The target, a DUF1330 domain-containing protein from Gammaproteobacteria, set a binder a mixed chemical problem. The site was built from one face of a helix and neighboring strands and loops. Greasy side chains lay beside lysines, an arginine and glutamates, so a binder had to bury nonpolar surface without stranding a charge or setting like charges against each other. The structures described here, and every judgment of better or worse binding, were computed and not measured.

The target chain was: MKALMIIQASITDLEKFKAYSAKAPSVVQQFGGKYVCIRTESEQLEGDNDSRKIVISEWPSMDAARKFWHSHEYQEIKKLRKDAATINVYLVEKN

The starting binder, an antibody Fv, was: VH: QVQLQQSGPELVKPGASVKMSCKASGYTFPFYFMGWVKQRTGQGLEWIGEIFPLFDLVYYNEKFKDKATLTADKSSNTAYMQLSSLTSEDSAVYFCARLELDLEYAMLYWGQGTTVTVSS VL: DIELTQSPASLSASVGETVTITCRASGNIDGKLAWYQQKQGKSPQLLVYKASNLADGVPSRFSGSGSGTQYSLKINSLQPEDFGSYYCQHADVTSDLTFGGGTKLEIK

Backbone model:
């Protein structure tokens, strides 16, 4: 069963975020992830105003996505975005 | 192999705008910064700015923030630069180049350059 | 903000000679320096990254060295194809990308 990782982000420090953005895609690929929705411009159809950017990646399994998330490789680059963005991350099993 | 193919030369009038392209192939376009560099005839290299297409993040040299606009089309693997309010100072060759993060932002792959000539 | 000062601005040399081009940074850049060669009418080509690492396919007669604020590109036994312009470059996550002013290497 494949999995989806759904990221909602608001970047609060563009310069700090540059270092994270530069390194994140290669680590995602290293652990078998694939970006499947990379639209930074989304259309809000209903609800309170929410201008957060949406990024979706697909993973071979829930376990593969968890392995990526808890890996030493990812946890090191995650520090680069500390205090640079407000981020919600969800992991969902794809049917 | 990685290739960056830039659009052809432009002859434009002062006060106009021009938009040039840099089409990427041989790699996953959204995952790498694309930089833009200016070179006037017989002069050195000047960094304009860069774009990260995956997140649509743009970084400008302060000198160029009111002159250049960087965009990207992820569906066509193409980066664009628009120059506005052209003057003779904008006559130059403009290069795109991919930034290599693992090489401390060195640029291994360059486009062939787009020549812009601003004349009345 | 880092400024790079290249010297000399121009240099004449003969085939077979050894030349050195220098690049001085306005502050410590911790080896984050690249060197490029540009031939007339062509795009720049990467020679050296991280101060001393040769890019793939670059002849071993090129070498980079330095630390802190002082960096050099050395070309041993110049060949006809080595004439052109040379640029140093610095960038990191907190600094804008910047180039040195360039060094034109001409045949004597």

Residues are numbered sequentially along each chain, and H: and L: mark the binder's heavy and light chains; residues without a prefix belong to the target. In the starting model the heavy chain did most of the work. H:F31 and H:L54 lay against Y35, H:F33 covered K18 and A22, and H:F55 sat among F17, S21 and V55. H:L57 met L14 and F17. H:E50 formed a salt bridge with K18, and the side chain of H:Y59 hydrogen-bonded to the backbone of L14 and K18. The light chain contributed L:V93, against A19.

The first mutant carried H:Y105→R, in CDR-H3. Relative to the best design so far, the change was predicted to disfavor complex formation strongly, and it was not kept. The tyrosine had only grazed A22, and the arginine could not be placed reliably against the target. Exchanging a neutral ring for a full charge beside a small nonpolar residue probably suited this spot poorly.

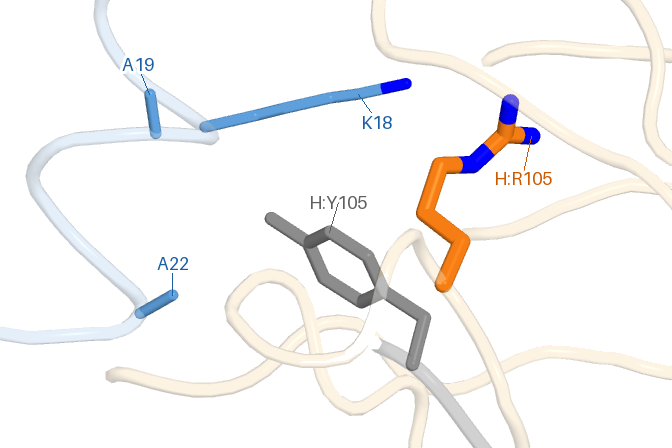
H:Y105→R with target residues K18, A19 and A22; the old side chain is gray, the new one orange and the target blue. Throughout, dashed lines are the polar contacts of just the one model drawn; some don't hold up in repeat predictions, and the text doesn't count them.

The next mutant joined two CDR-H2 changes, H:L54→W/H:D56→E. Where they were made, the predicted affinity slipped a long way, and the starting design remained the best so far. H:L54 had rested on Y35 and I38, and H:D56 on T40; neither replacement had a dependable position in the new model. The glutamate kept the charge of the aspartate while the tryptophan was much bulkier than leucine, but the pair was tested together, so the loss cannot be assigned to either.

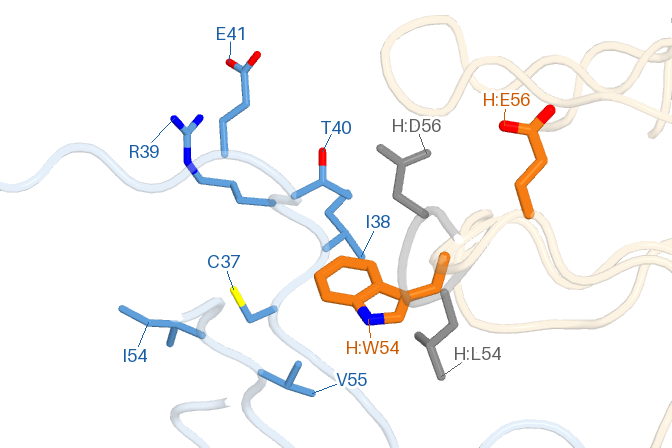
H:L54→W/H:D56→E beside target residues C37, I38, R39, T40, E41, I54 and V55.

In the light chain, L:V93→R altered CDR-L3. Following this change, the target was predicted to be bound far worse than by the best design so far, and the valine was retained. L:V93 had made a small nonpolar contact with A19. A long, positively charged side chain was probably a poor substitute there, and the model gave it no trustworthy placement.

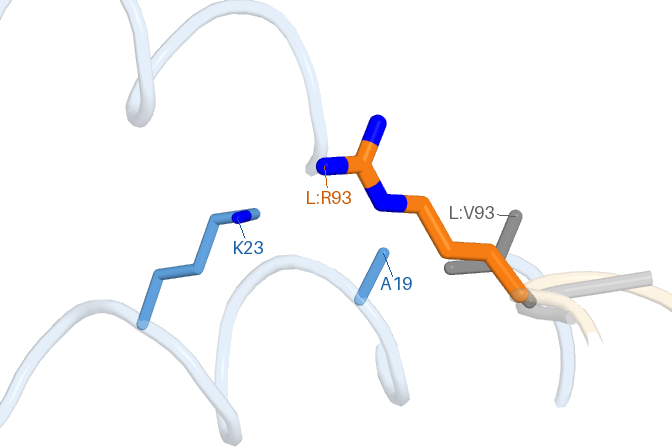
L:V93→R, with the variant laid onto the earlier design's pose, near target residues A19 and K23.

A subtler mutant carried H:L54→M. Relative to the best design so far, it too was predicted to disfavor complex formation strongly, so leucine stayed. The leucine had touched Y35 and I38; the methionine's contacts could not be read with any confidence. Both side chains are nonpolar and of similar size, and the contacts do not explain so large a loss.

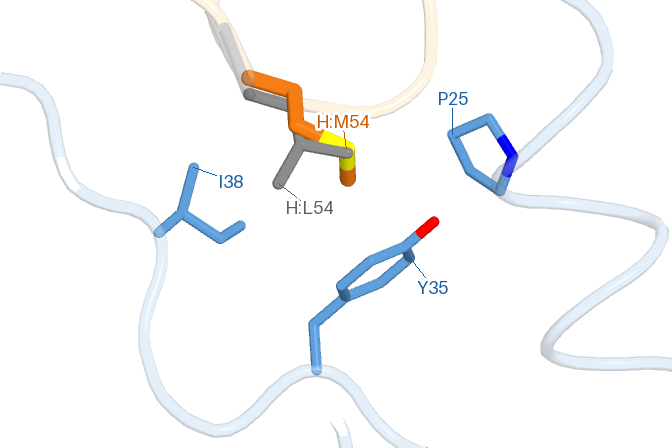
H:L54→M with target residues P25, Y35 and I38.

H:F31→L/H:E50→K combined a change in CDR-H1 with one in CDR-H2. The affinity of this mutant was predicted to slip severely, and neither change was carried forward. H:F31 had covered P25, Q29 and Y35, while H:E50 had paired with K18. The second change would set lysine against lysine, a plausible source of repulsion, but the double mutant could not show how much each change contributed.

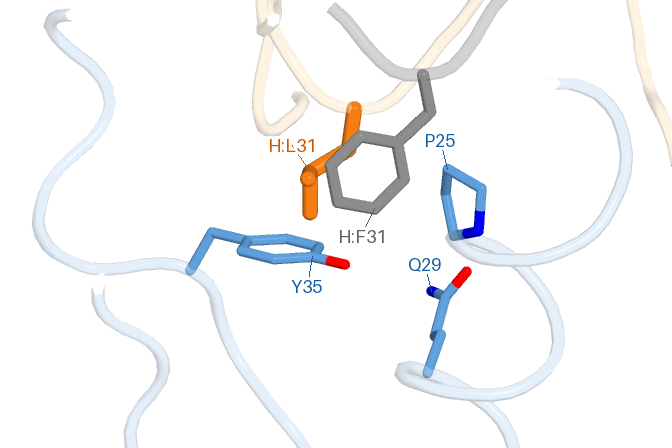
The H:F31→L part of the double mutant, with target residues P25, Q29 and Y35.

The mutant H:L101→V shortened a nonpolar side chain in CDR-H3. Following the change, the target was predicted to be bound better than by the best design so far, and valine was carried forward. Leucine and valine both rested on A22, so the shorter side chain may simply have fitted better against that small residue. Elsewhere H:L54 gained P25, while H:F31 let go of Q29.

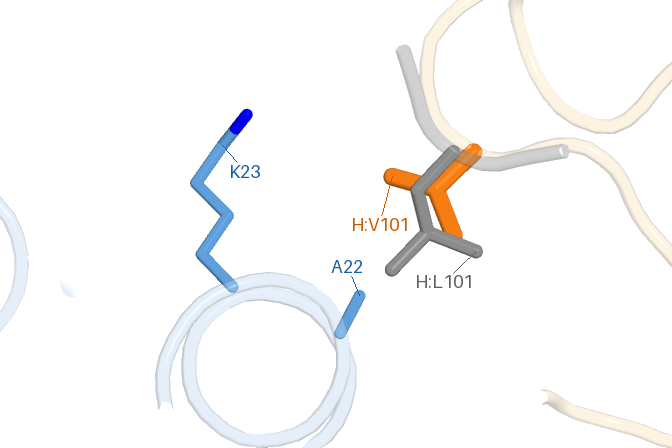
H:L101→V with target residues A22 and K23.

Built on that design, H:F55→T/L:V93→H changed CDR-H2 and CDR-L3 together. Relative to the best design so far, the pair was predicted to disfavor complex formation strongly, and both changes were dropped. H:F55 had filled the space among F17, S21 and V55, and L:V93 had met A19. Threonine offers far less nonpolar surface than phenylalanine, and histidine is larger and more polar than valine. Either could have hurt, and the model placed neither securely.

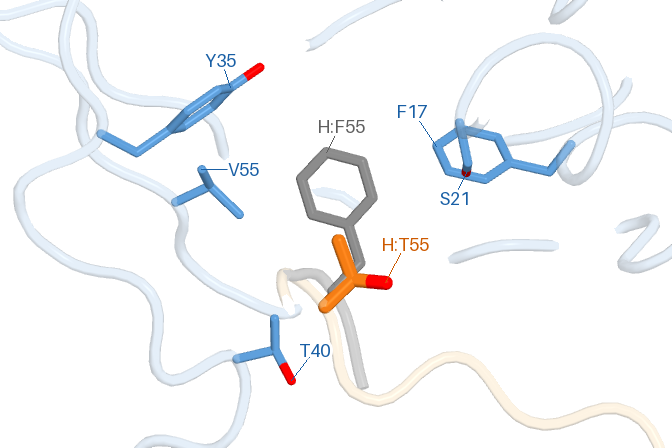
The H:F55→T part of the double mutant, with the variant laid onto the earlier design's pose, near target residues F17, S21, Y35, T40 and V55.

H:L54→P/L:S95→Y again paired CDR-H2 with CDR-L3. Where both were made, the predicted affinity slipped far below that of the best design so far, which was left unchanged. H:L54 now touched P25, Y35 and I38, whereas L:S95 had no lasting contact with the target. Proline would cover less of that nonpolar patch than leucine, but the added tyrosine was not tested separately and may also have contributed.

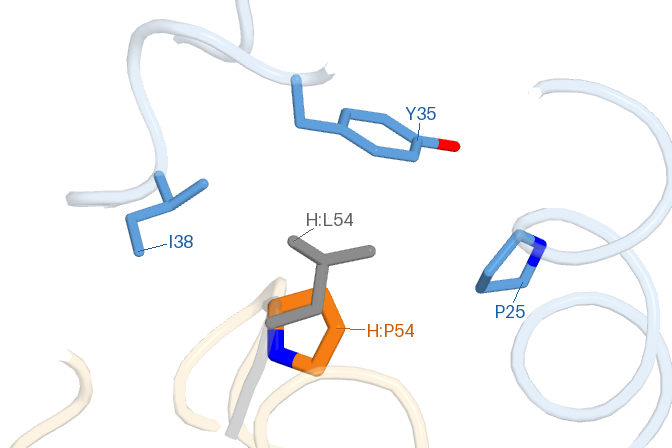
The H:L54→P part of the double mutant, with the variant laid onto the earlier design's pose, near target residues P25, Y35 and I38.

H:L54→D then placed an acid at the same position. Following this change, the target was predicted to be bound far worse than by the best design so far, and leucine was kept. The leucine's partners were still P25, Y35 and I38. A charged carboxylate was probably ill suited to this largely nonpolar patch, and no reliable contacts emerged for it.

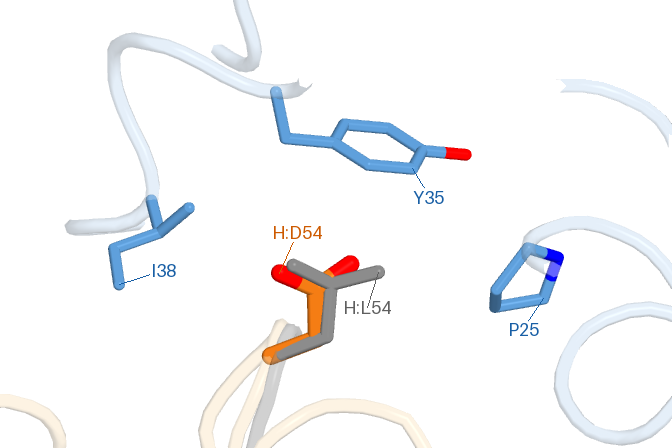
H:L54→D, with the variant laid onto the earlier design's pose, near target residues P25, Y35 and I38.

H:Y105→F/L:D96→R altered both CDR3 loops. Relative to the best design so far, the pair was predicted to favor complex formation, and both changes were carried forward. The ring at H:105 stayed against K18 without its hydroxyl. L:D96 had sat near E15, acid beside acid; L:R96 removed that clash of charge, though it gained no steady contact of its own. The relief may have helped, but the two effects were not separated.

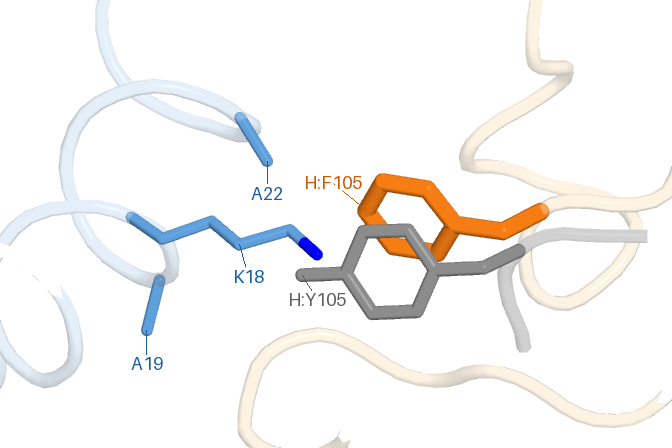
The H:Y105→F part of the double mutant, with target residues K18, A19 and A22.

In CDR-H1, H:F33→I replaced a ring with a branched aliphatic side chain. The affinity of this mutant was predicted to slip severely, and phenylalanine remained. H:F33 had lain over K18 and A22; isoleucine had no secure placement. Since isoleucine is also nonpolar, the loss hinted that the breadth of the aromatic ring mattered here.

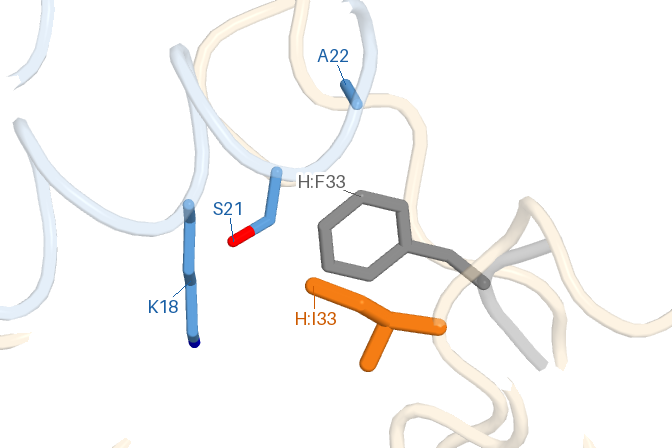
H:F33→I with target residues K18, S21 and A22.

H:F31→L was next made alone. Following it, the target was predicted to be bound far better than by the best design so far, and leucine was carried forward. It kept the contact with Y35 but gave up P25. Around it, H:L54 reached V55, H:D56 formed a salt bridge with K53, and H:K74 moved onto R39. The smaller side chain may have let the neighboring loop settle more favorably, the new salt bridge being the clearest gain.

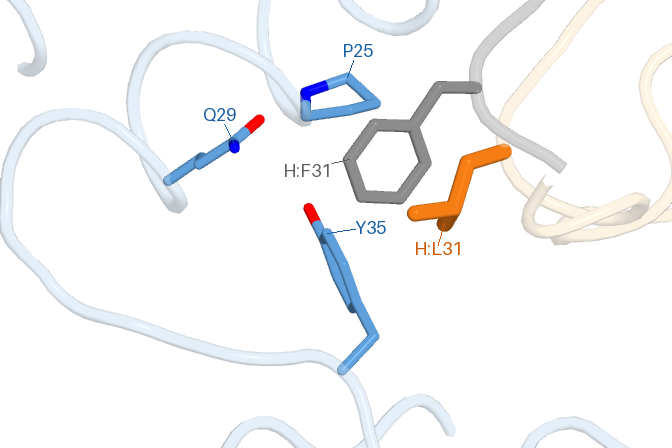
H:F31→L with target residues P25, Q29 and Y35.

H:F105→D tested an acid opposite K18. Relative to the best design so far, it was predicted to disfavor complex formation, and phenylalanine was retained. The aspartate did form a salt bridge with K18. However, H:Y59 lost its hydrogen bonds to the backbone of L14 and K18, H:L54 lost Y35, and H:D56 came near E41, a like charge. The new ion pair probably did not repay those losses.

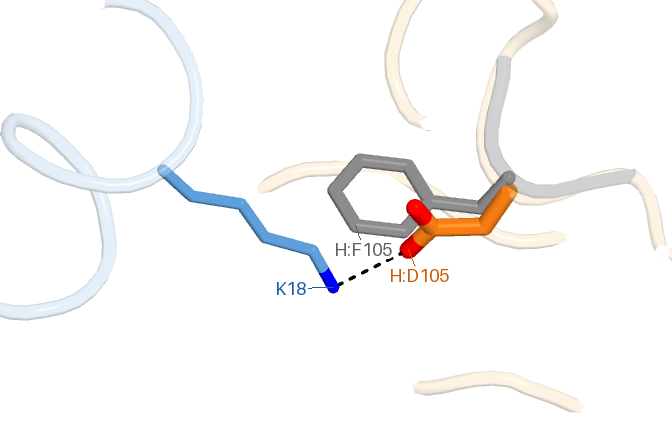
H:F105→D, with the old binder laid onto the new pose, near target residue K18.

H:F33→D put an acid in the place of another ring near K18. The predicted affinity slipped a long way, and the change was rejected. H:F33 had covered K18, S21 and A22; the aspartate held no steady contact with any of them, and H:F105 also came away from K18. The lost nonpolar cover probably outweighed any attraction between opposite charges.

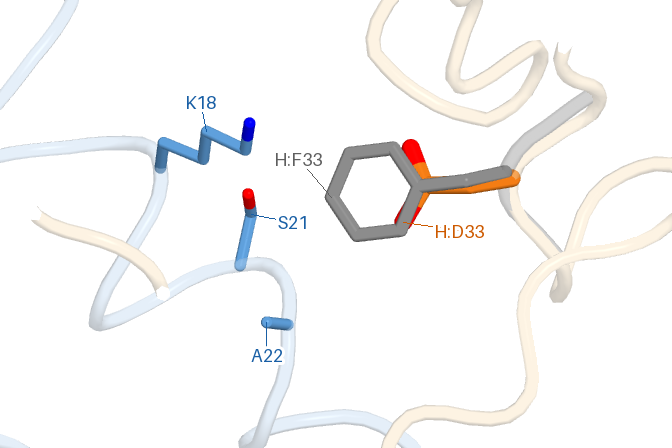
H:F33→D with target residues K18, S21 and A22.

H:L54→F enlarged the side chain in CDR-H2. Following this change, the target was predicted to be bound worse than by the best design so far, and leucine stayed. The phenylalanine touched more of the target, adding I38 and T40 to Y35 and V55. Yet H:D56 lost its salt bridge with K53 and approached E41 instead, and H:Y59 lost its hydrogen bond to the backbone of K18. The extra bulk may have displaced these better contacts.

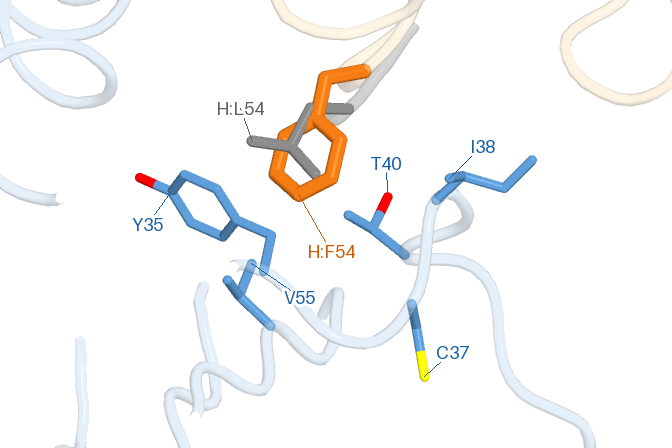
H:L54→F with target residues Y35, C37, I38, T40 and V55.

H:F52→H, also in CDR-H2, kept an aromatic ring but made it more polar. Relative to the best design so far, the change was predicted to disfavor complex formation, and it was not adopted. H:F52 had lain firmly against S21, while the histidine only brushed S21 and P25. H:F55 moved onto both residues, apparently without making up for the weaker contact.

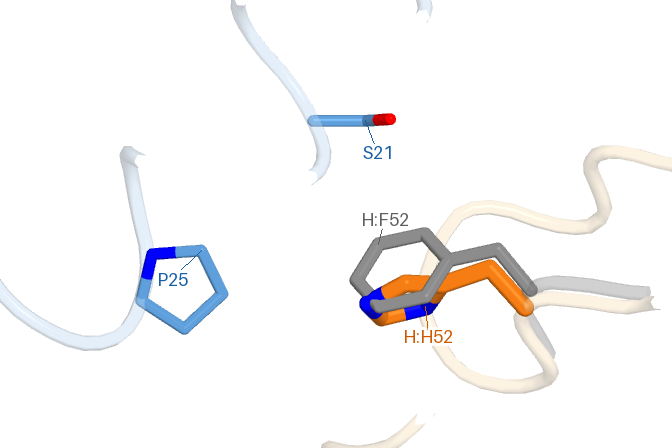
H:F52→H with target residues S21 and P25.

H:V101→P returned to CDR-H3. Where it was made, the predicted affinity was preserved, and with no gain the valine was kept. Both side chains are small and nonpolar, and both rested on A22, which probably explains the tolerance. H:L54 also gained I38, and H:F105 gained A22.

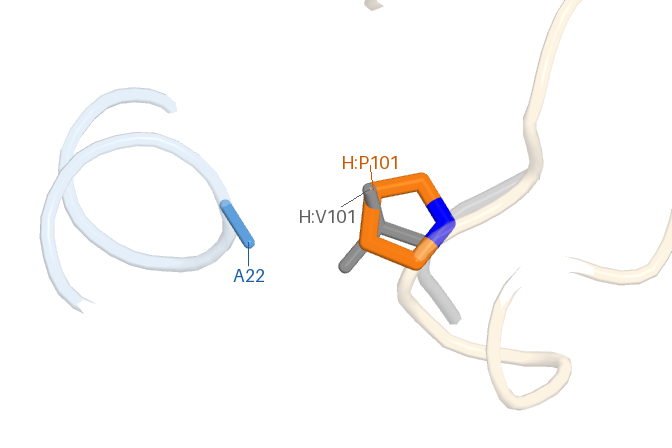
H:V101→P with target residue A22.

H:P30→W brought a large ring into CDR-H1. Following this change, the target was predicted to be bound worse than by the best design so far, and proline was retained. Both residues met I38. The tryptophan mutant gained contacts elsewhere, including H:L31 with P25, but lost H:K74's salt bridge with E41 and the backbone hydrogen bond between H:S75 and R39. Its bulk may have disturbed that edge of the interface.

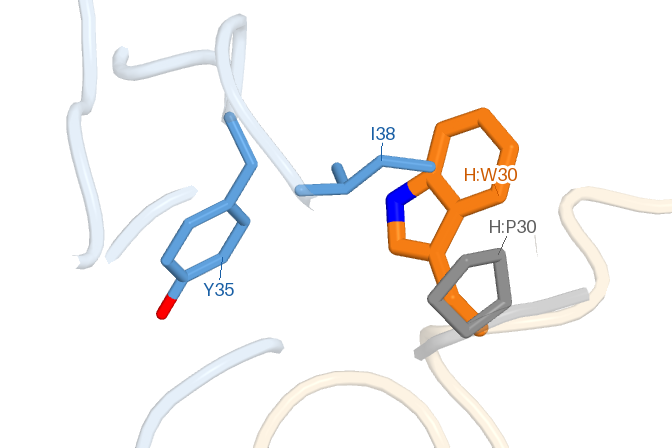
H:P30→W with target residues Y35 and I38.

The best design overall therefore carried H:F31→L, H:L101→V, H:Y105→F and L:D96→R, and was predicted to bind far better than the starting antibody.

The final binder was: VH: QVQLQQSGPELVKPGASVKMSCKASGYTFPLYFMGWVKQRTGQGLEWIGEIFPLFDLVYYNEKFKDKATLTADKSSNTAYMQLSSLTSEDSAVYFCARLEVDLEFAMLYWGQGTTVTVSS VL: DIELTQSPASLSASVGETVTITCRASGNIDGKLAWYQQKQGKSPQLLVYKASNLADGVPSRFSGSGSGTQYSLKINSLQPEDFGSYYCQHADVTSRLTFGGGTKLEIK

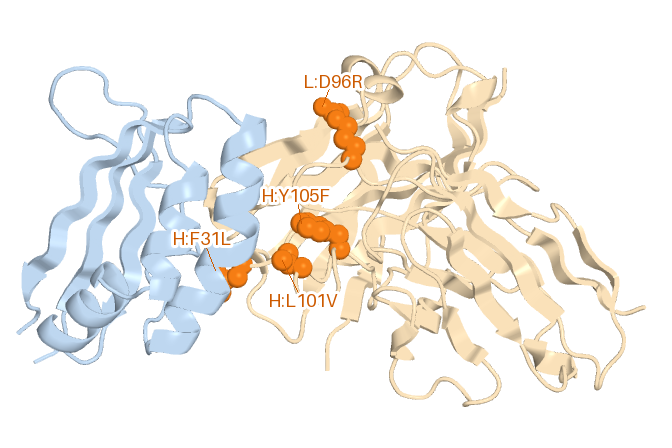
The whole final complex, with the target pale blue, the binder pale orange and the side chains that differ from the start shown as orange spheres.

Taken together, the predictions favored a binder that met this target mainly through its heavy chain, with nonpolar side chains of carefully chosen size and a few well-placed charges. At H:33 they favored phenylalanine over K18, S21 and A22; neither isoleucine nor aspartate served. At H:54 they favored leucine, since every substitute fared worse, although two were tested only alongside other changes and the failure of methionine remained unexplained. H:52 favored phenylalanine over the more polar histidine, and H:31 favored leucine over phenylalanine once that change was made alone. Small nonpolar residues suited H:101, against A22, and proline was preferred to tryptophan at H:30.

At H:105, a neutral ring near K18 was favored over either charge, though the step from tyrosine to phenylalanine was never isolated. An acid at H:50 to pair with K18, and one at H:56 to reach K53, both looked worth keeping; their replacements were tested only in combination. The same caution applied to the large nonpolar side chain at H:55. H:L57, against I11, L14 and F17, and H:Y59, bonded to the helix backbone, were never varied, but both belonged to the final predicted interface.

On the light chain, L:93 favored a small nonpolar residue against A19, with arginine clearly disfavored. Keeping an acid at L:96 away from E15 was a reasonable but unisolated lesson. Above all, the predictions advised against judging a change by its own new contact: the aspartate at H:105 and the phenylalanine at H:54 both gained partners, yet both were predicted to weaken the complex as contacts elsewhere were lost.